Q: The target is a DUF835 domain-containing protein from Acidiplasma: MGFLRIIKTDRSSINSLLSRYKIGKILISDGIILDKTVLNYNVKIQRVLTPYQLENILINSHEGSFLIVISTITLESWDTMELSVVSDLIRRMVAYGNDIVINLAGPETLNCEMIQ

The starting nanobody, numbered sequentially along its chain, is: DVQLVESGGGLVQPGGSLRLSCAASGRTDNIKAMGWFRQAPGKAREFVVAIAPDGFESDAVSLEGRFTISRDNAKNTVYLQINSLRPEDTAVYYCASRTSSPIFTMIAADKYDYWGQGTLVTVSS

Computed backbone of the complex, before any changes:
Amino acid sequence: MGFLRIIKTDRSSINSLLSRYKIGKILISDGIILDKTVLNYNVKIQRVLTPYQLENILINSHEGSFLIVISTITLESWDTMELSVVSDLIRRMVAYGNDIVINLAGPETLNCEMIQ
Amino acid sequence: DVQLVESGGGLVQPGGSLRLSCAASGRTDNIKAMGWFRQAPGKAREFVVAIAPDGFESDAVSLEGRFTISRDNAKNTVYLQINSLRPEDTAVYYCASRTSSPIFTMIAADKYDYWGQGTLVTVSS
Repeated sequence: MGFLRIIKTDRSSINSLLSRYKIGKILISDGIILDKTVLNYNVKIQRVLTPYQLENILINSHEGSFLIVISTITLESWDTMELSVVSDLIRRMVAYGNDIVINLAGPETLNCEMIQ
Repeated sequence: DVQLVESGGGLVQPGGSLRLSCAASGRTDNIKAMGWFRQAPGKAREFVVAIAPDGFESDAVSLEGRFTISRDNAKNTVYLQINSLRPEDTAVYYCASRTSSPIFTMIAADKYDYWGQGTLVTVSS
């Protein structure tokens, strides 16, 4: 069994997550900008624009450990039924040994990070 | 048919620590997540942290480094450790549970089915 963690944070703490968890792929929603220091870790980074795209990426990814960073504004724009499908997929992935961290970034964090 | 009882609130000085507890009873076999919310005077209820007690190992740590959730499965109890308390942390802290779980709605208070009575945390300035 893997683990699932859901965290509400700002973007300044992504390096803390990467140092605490062994993450193979970071998935970032629209408007999220990562600090260049993330490249100091052995991670792949991929942008996600829709819940369908998130589902497809997760199905086809083999890293075994994922950090999903979604702004709350983006999350509120996504279809609830499509999100339910992704949620069920994530639970199955965790049951099969994947580790998944979901970071729900607030609007103030998005605003500060858009300058970069 | 889930009852949640919070405890551990009180008056603390800035920089102090507090551990809140939430004991669940009743139909706890259907719980898909438990979480902590807080409501400061004049503000909307806000999400703090959540944990999935359904057989996955999880400790959630606030990335601000100050809030940590943990779970004791044997006692059906979750804890919220709050360190480096600030006056702005003054609020009523609520424990909540839910029996359905699109995980992306974990921060949405209206998706939680059962709520505790709340425990007041006051941080003196």

A: All structures and binding outcomes here come from computation rather than measurement.

Q: With serine in place of the binder's Phe104, does the nanobody attach better?

A: No, it is predicted to attach far less well. Phe104, in the CDR3 loop, sits in a hydrophobic pocket formed by the target's Leu54, Ile70, Leu75, Leu83, Val86, Ile90 and Ile102. Small, polar serine probably cannot fill it, and no reliable binding arrangement emerges.

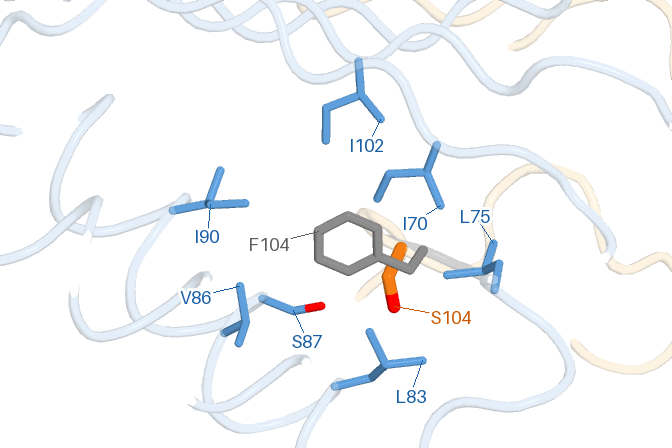
Serine (orange) in place of Phe104 (gray), overlaid on the earlier pose, with target residues including Leu75, Val86 and Ile90 in blue. Dashes in these pictures mark polar contacts in a single prediction; a bond that most other predictions lack is treated as absent in the text.

Q: True or false: glycine in place of Ser101 in CDR3 strengthens binding.

A: True, predicted binding improves, and this becomes the working design. Serine's hydrogen bonds to the target's Arg91 go, and glycine makes no lasting contact here. The binder resettles, perhaps helped by glycine's flexibility: its Asp59 trades a hydrogen bond to target Arg5 for backbone pairing with target Ile6, and its Ile107 reaches target Lys8, while some other contacts lapse.

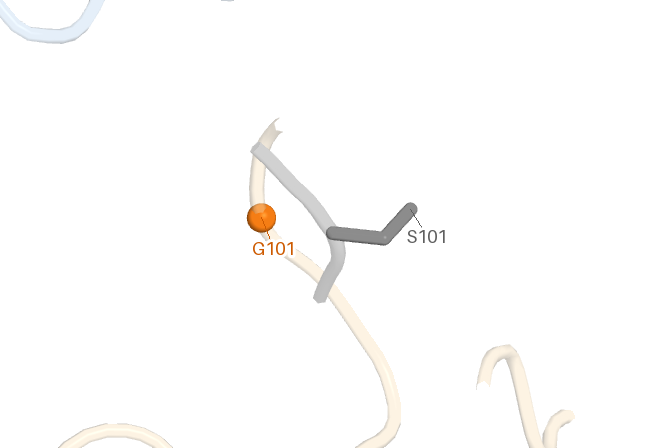
Glycine in place of Ser101, with the old binder overlaid on the new pose and no target residue near enough to draw.

Q: What is the effect of lysine in place of Ala108 in CDR3?

A: Neutral, by prediction. Alanine has no regular partner, whereas lysine forms a salt bridge with the target's Glu76. Exposed charge pairs often gain little over contact with water, which may apply here. Ala108 stays.

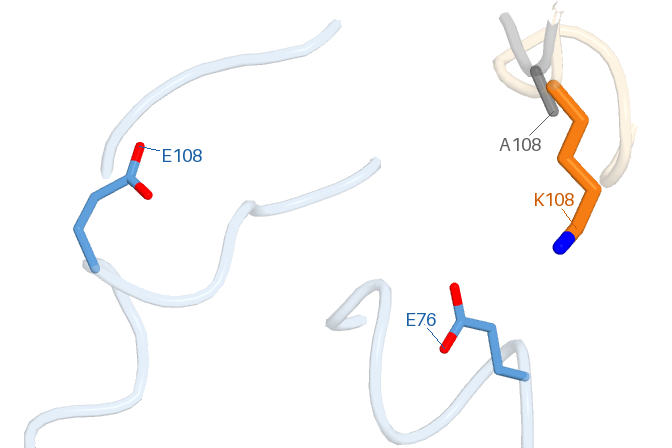
Lysine in place of Ala108, with target Glu76 and Glu108.

Q: What happens with glycine in place of Ile103 and leucine in place of Asp110, both in CDR3?

A: Predicted binding gets much weaker, with no dependable pose. Ile103 nestles among the target's Leu4, Ile6, Ser87, Ile90 and Ile102, its backbone hydrogen-bonding to Ser87, while Asp110 has no stable contact. Losing the isoleucine is the likelier cause, though the mutations are not separated.

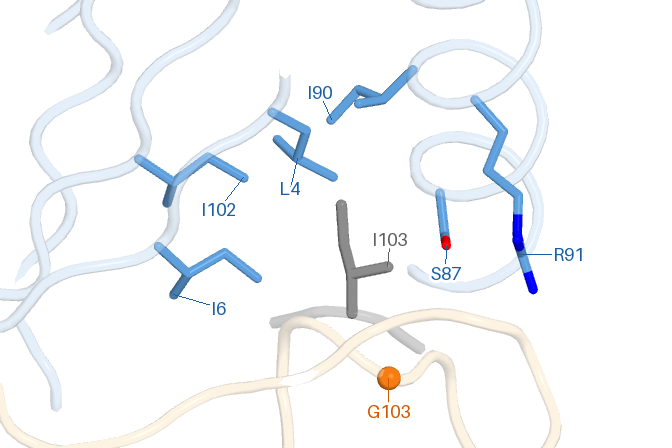
Glycine in place of Ile103, with target Leu4, Ser87 and Ile90.

Q: Say we put isoleucine in place of Pro102 in CDR3 and asparagine in place of Asp110. Gain, loss or no real change?

A: A predicted gain, and both mutations join the working design. Proline touches the target's Leu83, while isoleucine spreads across Thr80, Leu83 and Ser84. Position 110 makes no consistent contact either way. Broader coverage of that helix is a plausible reason, but the credit belongs to the pair.

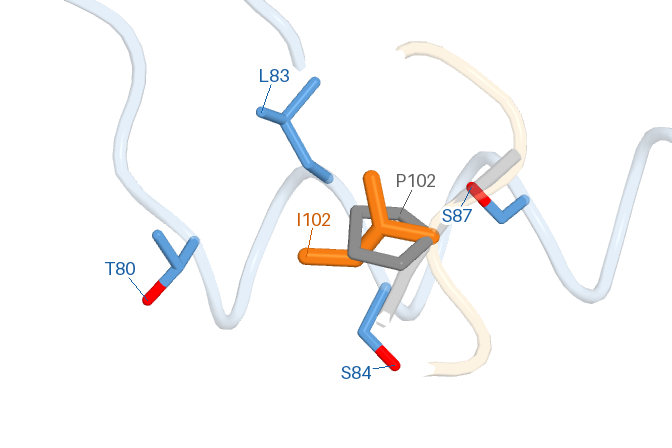
Isoleucine in place of Pro102, with target Thr80, Leu83 and Ser84.

Q: Does the binder attach better with tyrosine in place of Gly101 and leucine in place of Phe104?

A: No, its predicted attachment is far weaker. In the working design, Gly101 now makes a backbone hydrogen bond to target Arg91; tyrosine merely rests against that residue. Leucine gains a backbone hydrogen bond to target Ser87 but loses target Leu75, suggesting an underfilled pocket. Either mutation could be responsible.

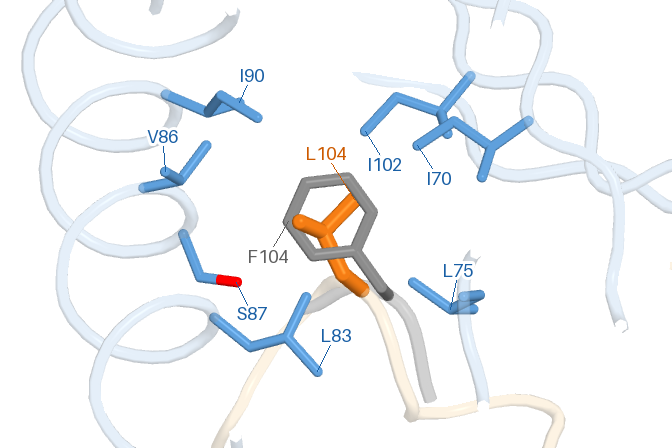
Leucine in place of Phe104, with target Leu75, Leu83 and Ser87.

Q: True or false: isoleucine in place of Phe104 strengthens binding.

A: False; predicted binding gets weaker. Isoleucine keeps the target's Leu75, Val86, Ile90 and Ile102 but misses Leu83. The binder moves, picking up contacts elsewhere while its Ile103 loses target Ile102. Being hydrophobic seems insufficient without the ring's size and shape.

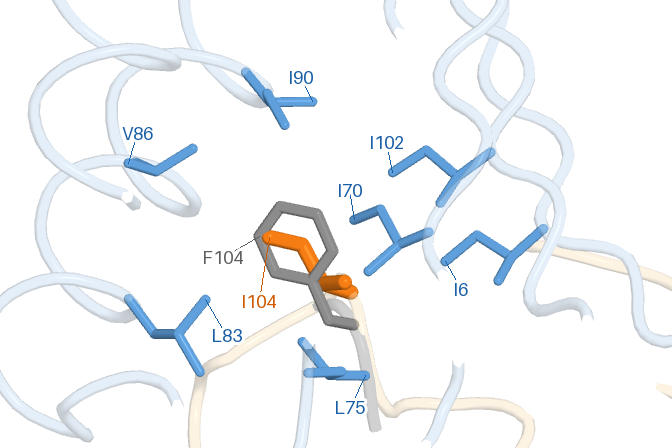
Isoleucine in place of Phe104, with target Leu75, Leu83 and Val86.

Q: What is the effect of aspartate in place of Phe104?

A: Strongly negative in the prediction, which finds no convincing pose. Aspartate would bring a charge among the target leucines and isoleucines that surround the ring, and shedding its water there is probably costly.

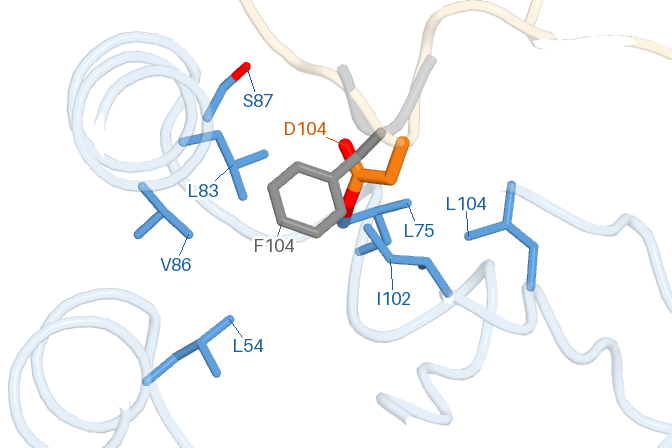
Aspartate in place of Phe104, with target Leu54, Leu75 and Val86.

Q: What happens if we go with tyrosine in place of Phe104?

A: Modelled binding falls sharply, and the binder has no trustworthy placement. Tyrosine only adds a hydroxyl, but the pocket holding phenylalanine may offer it neither room nor a hydrogen-bond partner.

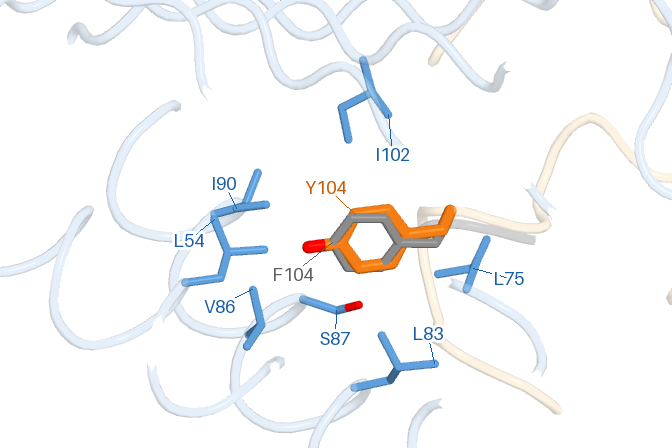
Tyrosine in place of Phe104, with target Leu54, Leu75 and Ile90.

Q: Say we put leucine in place of Phe56 in CDR2 and threonine in place of Ile102. Gain, loss or no real change?

A: A predicted loss. Leucine keeps the target's Leu4 but gives up Arg91. Threonine touches target Ser84 and Ser87, leaving Thr80 and Leu83, and the binder repositions. Both side chains offer less nonpolar surface, so either may contribute.

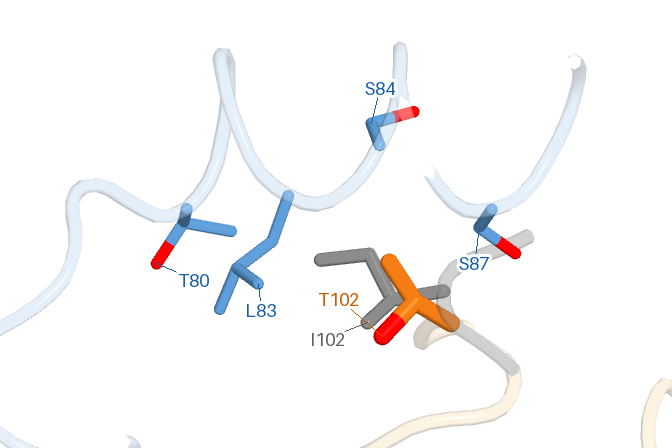
Threonine in place of Ile102, with target Thr80, Leu83, Ser84 and Ser87.

Q: Is attachment better with tryptophan in place of Ile103?

A: No, it is expected to be much worse, and no credible complex forms. Isoleucine fits between the target's strand residues Leu4 and Ile102 and its helix residues Ser87, Ile90 and Arg91. Tryptophan is probably too bulky for that groove.

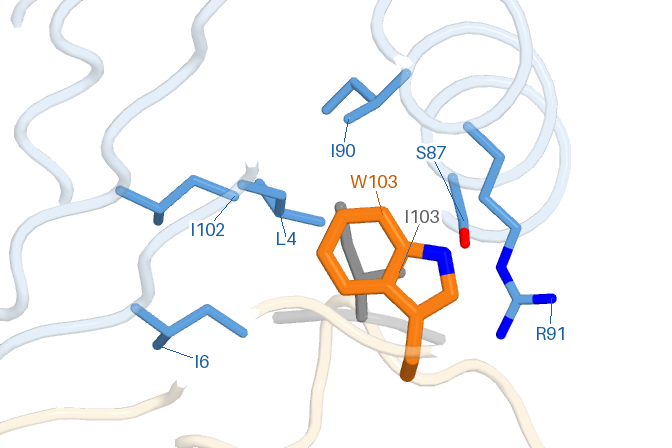
Tryptophan in place of Ile103, with target Leu4, Ile90 and Arg91.

Q: True or false: tyrosine in place of Ile103 strengthens binding.

A: False; computed binding is far weaker, again without a settled pose. Like tryptophan, tyrosine puts a rigid ring where a compact, branched side chain sits, which suggests that shape matters in this groove.

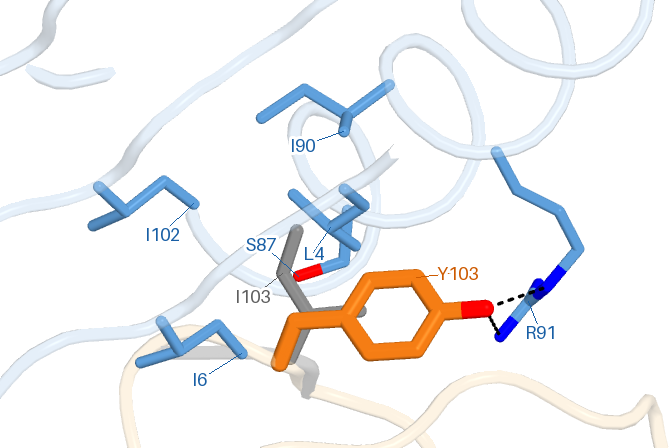
Tyrosine in place of Ile103, with target Leu4, Ser87 and Ile90.

Q: What is the effect of glutamine in place of Ile102 together with leucine in place of Phe104?

A: Heavily negative, as modelled. Glutamine hydrogen-bonds to the target's Ser84 but abandons Thr80 and Leu83. Leucine again loses target Leu75 while bonding to Ser87 through its backbone. The binder shifts, and its Ser58, Val61 and Ile103 lose contacts too. The new hydrogen bonds apparently cannot repay the lost nonpolar contact.

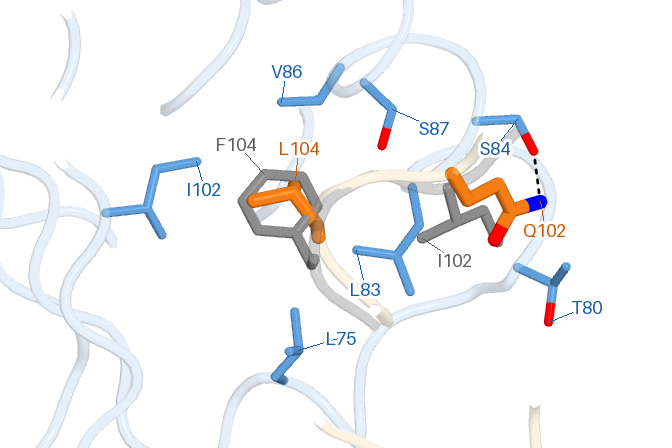
Glutamine in place of Ile102 and leucine in place of Phe104, with target Leu75, Leu83 and Ser84.

Q: What happens with glutamate in place of Ser58 in CDR2 and threonine in place of Ile103?

A: Predicted binding weakens greatly, leaving the pose undetermined. Ser58 touches the target's Ile6 and hydrogen-bonds to its backbone. Glutamate would set a charge beside that nonpolar residue, and threonine would make the groove's occupant smaller and more polar. Their shares cannot be separated.

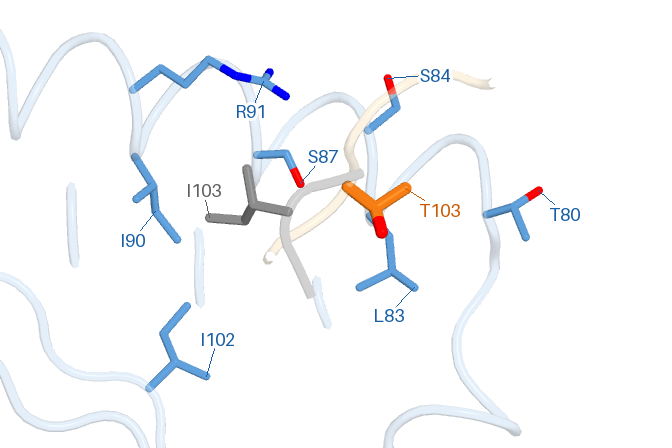
Threonine in place of Ile103, overlaid on the earlier pose, with target Ser87, Ile90 and Ile102.

Q: Say we engineer valine in place of Ser58. Gain, loss or no real change?

A: A large predicted gain, so Val58 enters the working design. Valine gives up serine's hydrogen bond but lies against both Leu4 and Ile6 of the target. The binder's Asp59 adds backbone pairing with Leu4, its Phe47 reaches Ile6, and its Phe56 reaches target Val94. Valine is hydrophobic and favors extended backbones, so it plausibly helps CDR2 line up along the target's strand.

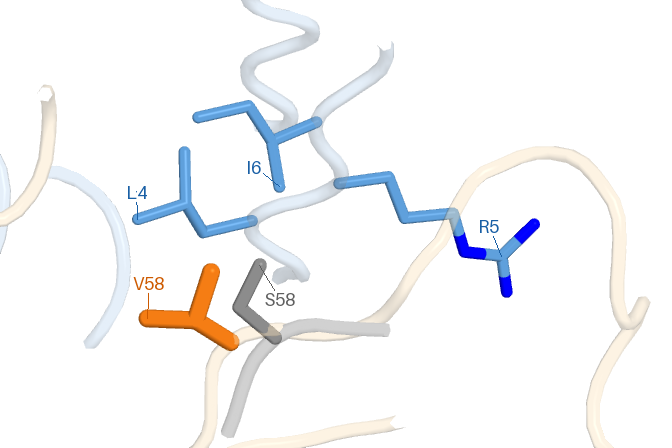
Valine in place of Ser58, with target Leu4, Arg5 and Ile6.

Q: Does the binder attach better with methionine in place of Ile103 and arginine in place of Ile107 in CDR3?

A: No, predicted attachment is much poorer, with no clear docking position. Ile107 covers the target's Ile6, Ile7 and Lys8, where arginine could meet a like charge. Methionine is nonpolar but lacks isoleucine's branching, so it may fit the groove badly. Neither mutation is tested alone.

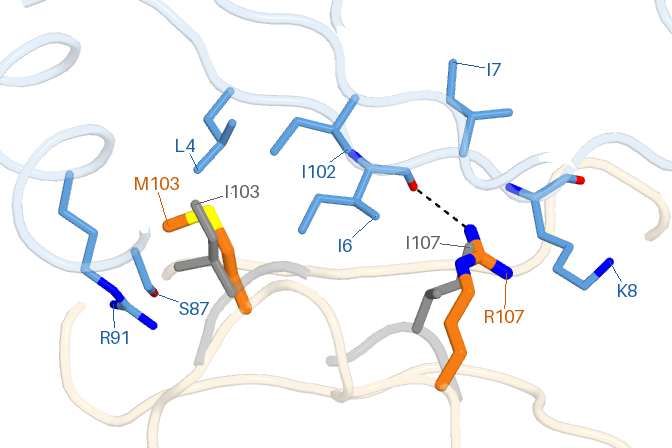
Methionine in place of Ile103 and arginine in place of Ile107, with target Leu4, Ile6 and Lys8.

Q: True or false: leucine in place of Phe56, with proline in place of Lys111 in CDR3, strengthens binding.

A: False; predicted binding drops steeply. Leucine retains the target's Leu4, Arg91 and Val94, and position 111 has no persistent contact before or after. Yet the binder's Asp59 loses its backbone pairing with target Leu4 and Ile6, and its Phe47 leaves Ile6. That may account for the drop, but the contacts do not show which mutation causes it.

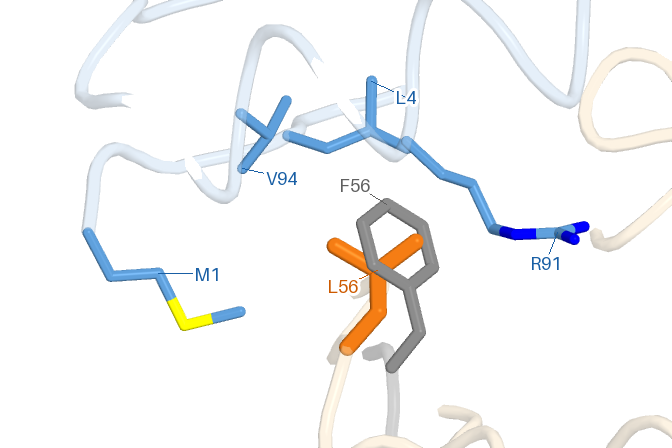
Leucine in place of Phe56, with target Leu4, Arg91 and Val94.

Q: With Val58 present, what is the effect of tyrosine in place of Phe104?

A: Negative, though the predicted loss is smaller than before. Tyrosine now occupies the pocket, keeping most of phenylalanine's neighbors and adding target Ser87, but losing target Leu54. The hydroxyl still seems poorly accommodated, so Phe104 stays.

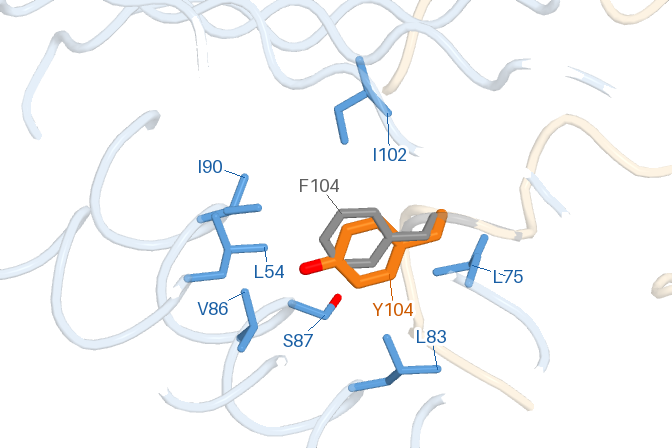
Tyrosine in place of Phe104, with target Leu54, Leu75 and Ser87.

Q: Which design is best overall?

A: The one carrying Val58, Gly101, Ile102 and Asn110, which has a confidently modelled interface and is predicted to bind far better than the start: DVQLVESGGGLVQPGGSLRLSCAASGRTDNIKAMGWFRQAPGKAREFVVAIAPDGFEVDAVSLEGRFTISRDNAKNTVYLQINSLRPEDTAVYYCASRTSGIIFTMIAANKYDYWGQGTLVTVSS

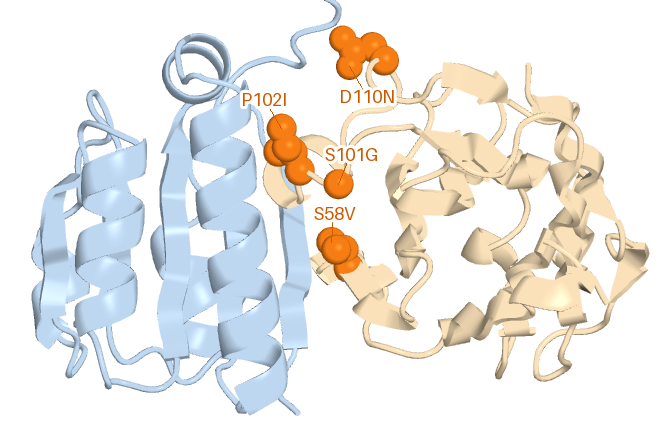
The whole final complex, with the target pale blue, the binder pale orange and side chains differing from the start as orange spheres.

Q: What does this target want from a binder?

A: The predictions favor well-fitted nonpolar side chains: phenylalanine at binder position 104 for the pocket, isoleucine at 103 for the groove, and valine at 58 against target Leu4 and Ile6. Glycine is favored over serine at 101. Paired mutations give weaker support to isoleucine at 102 and 107 and phenylalanine at 56.

The best model also pairs the backbones of the binder's Asp59 and Val61 with the target's strand, and forms salt bridges from binder Asp54 to target Arg91 and binder Glu64 to target Arg20, none tested by mutating those residues.

The predictions argue against smaller, polar or charged residues at 104, even tyrosine, against aromatic rings at 103, and against trading nonpolar contact for an isolated hydrogen bond.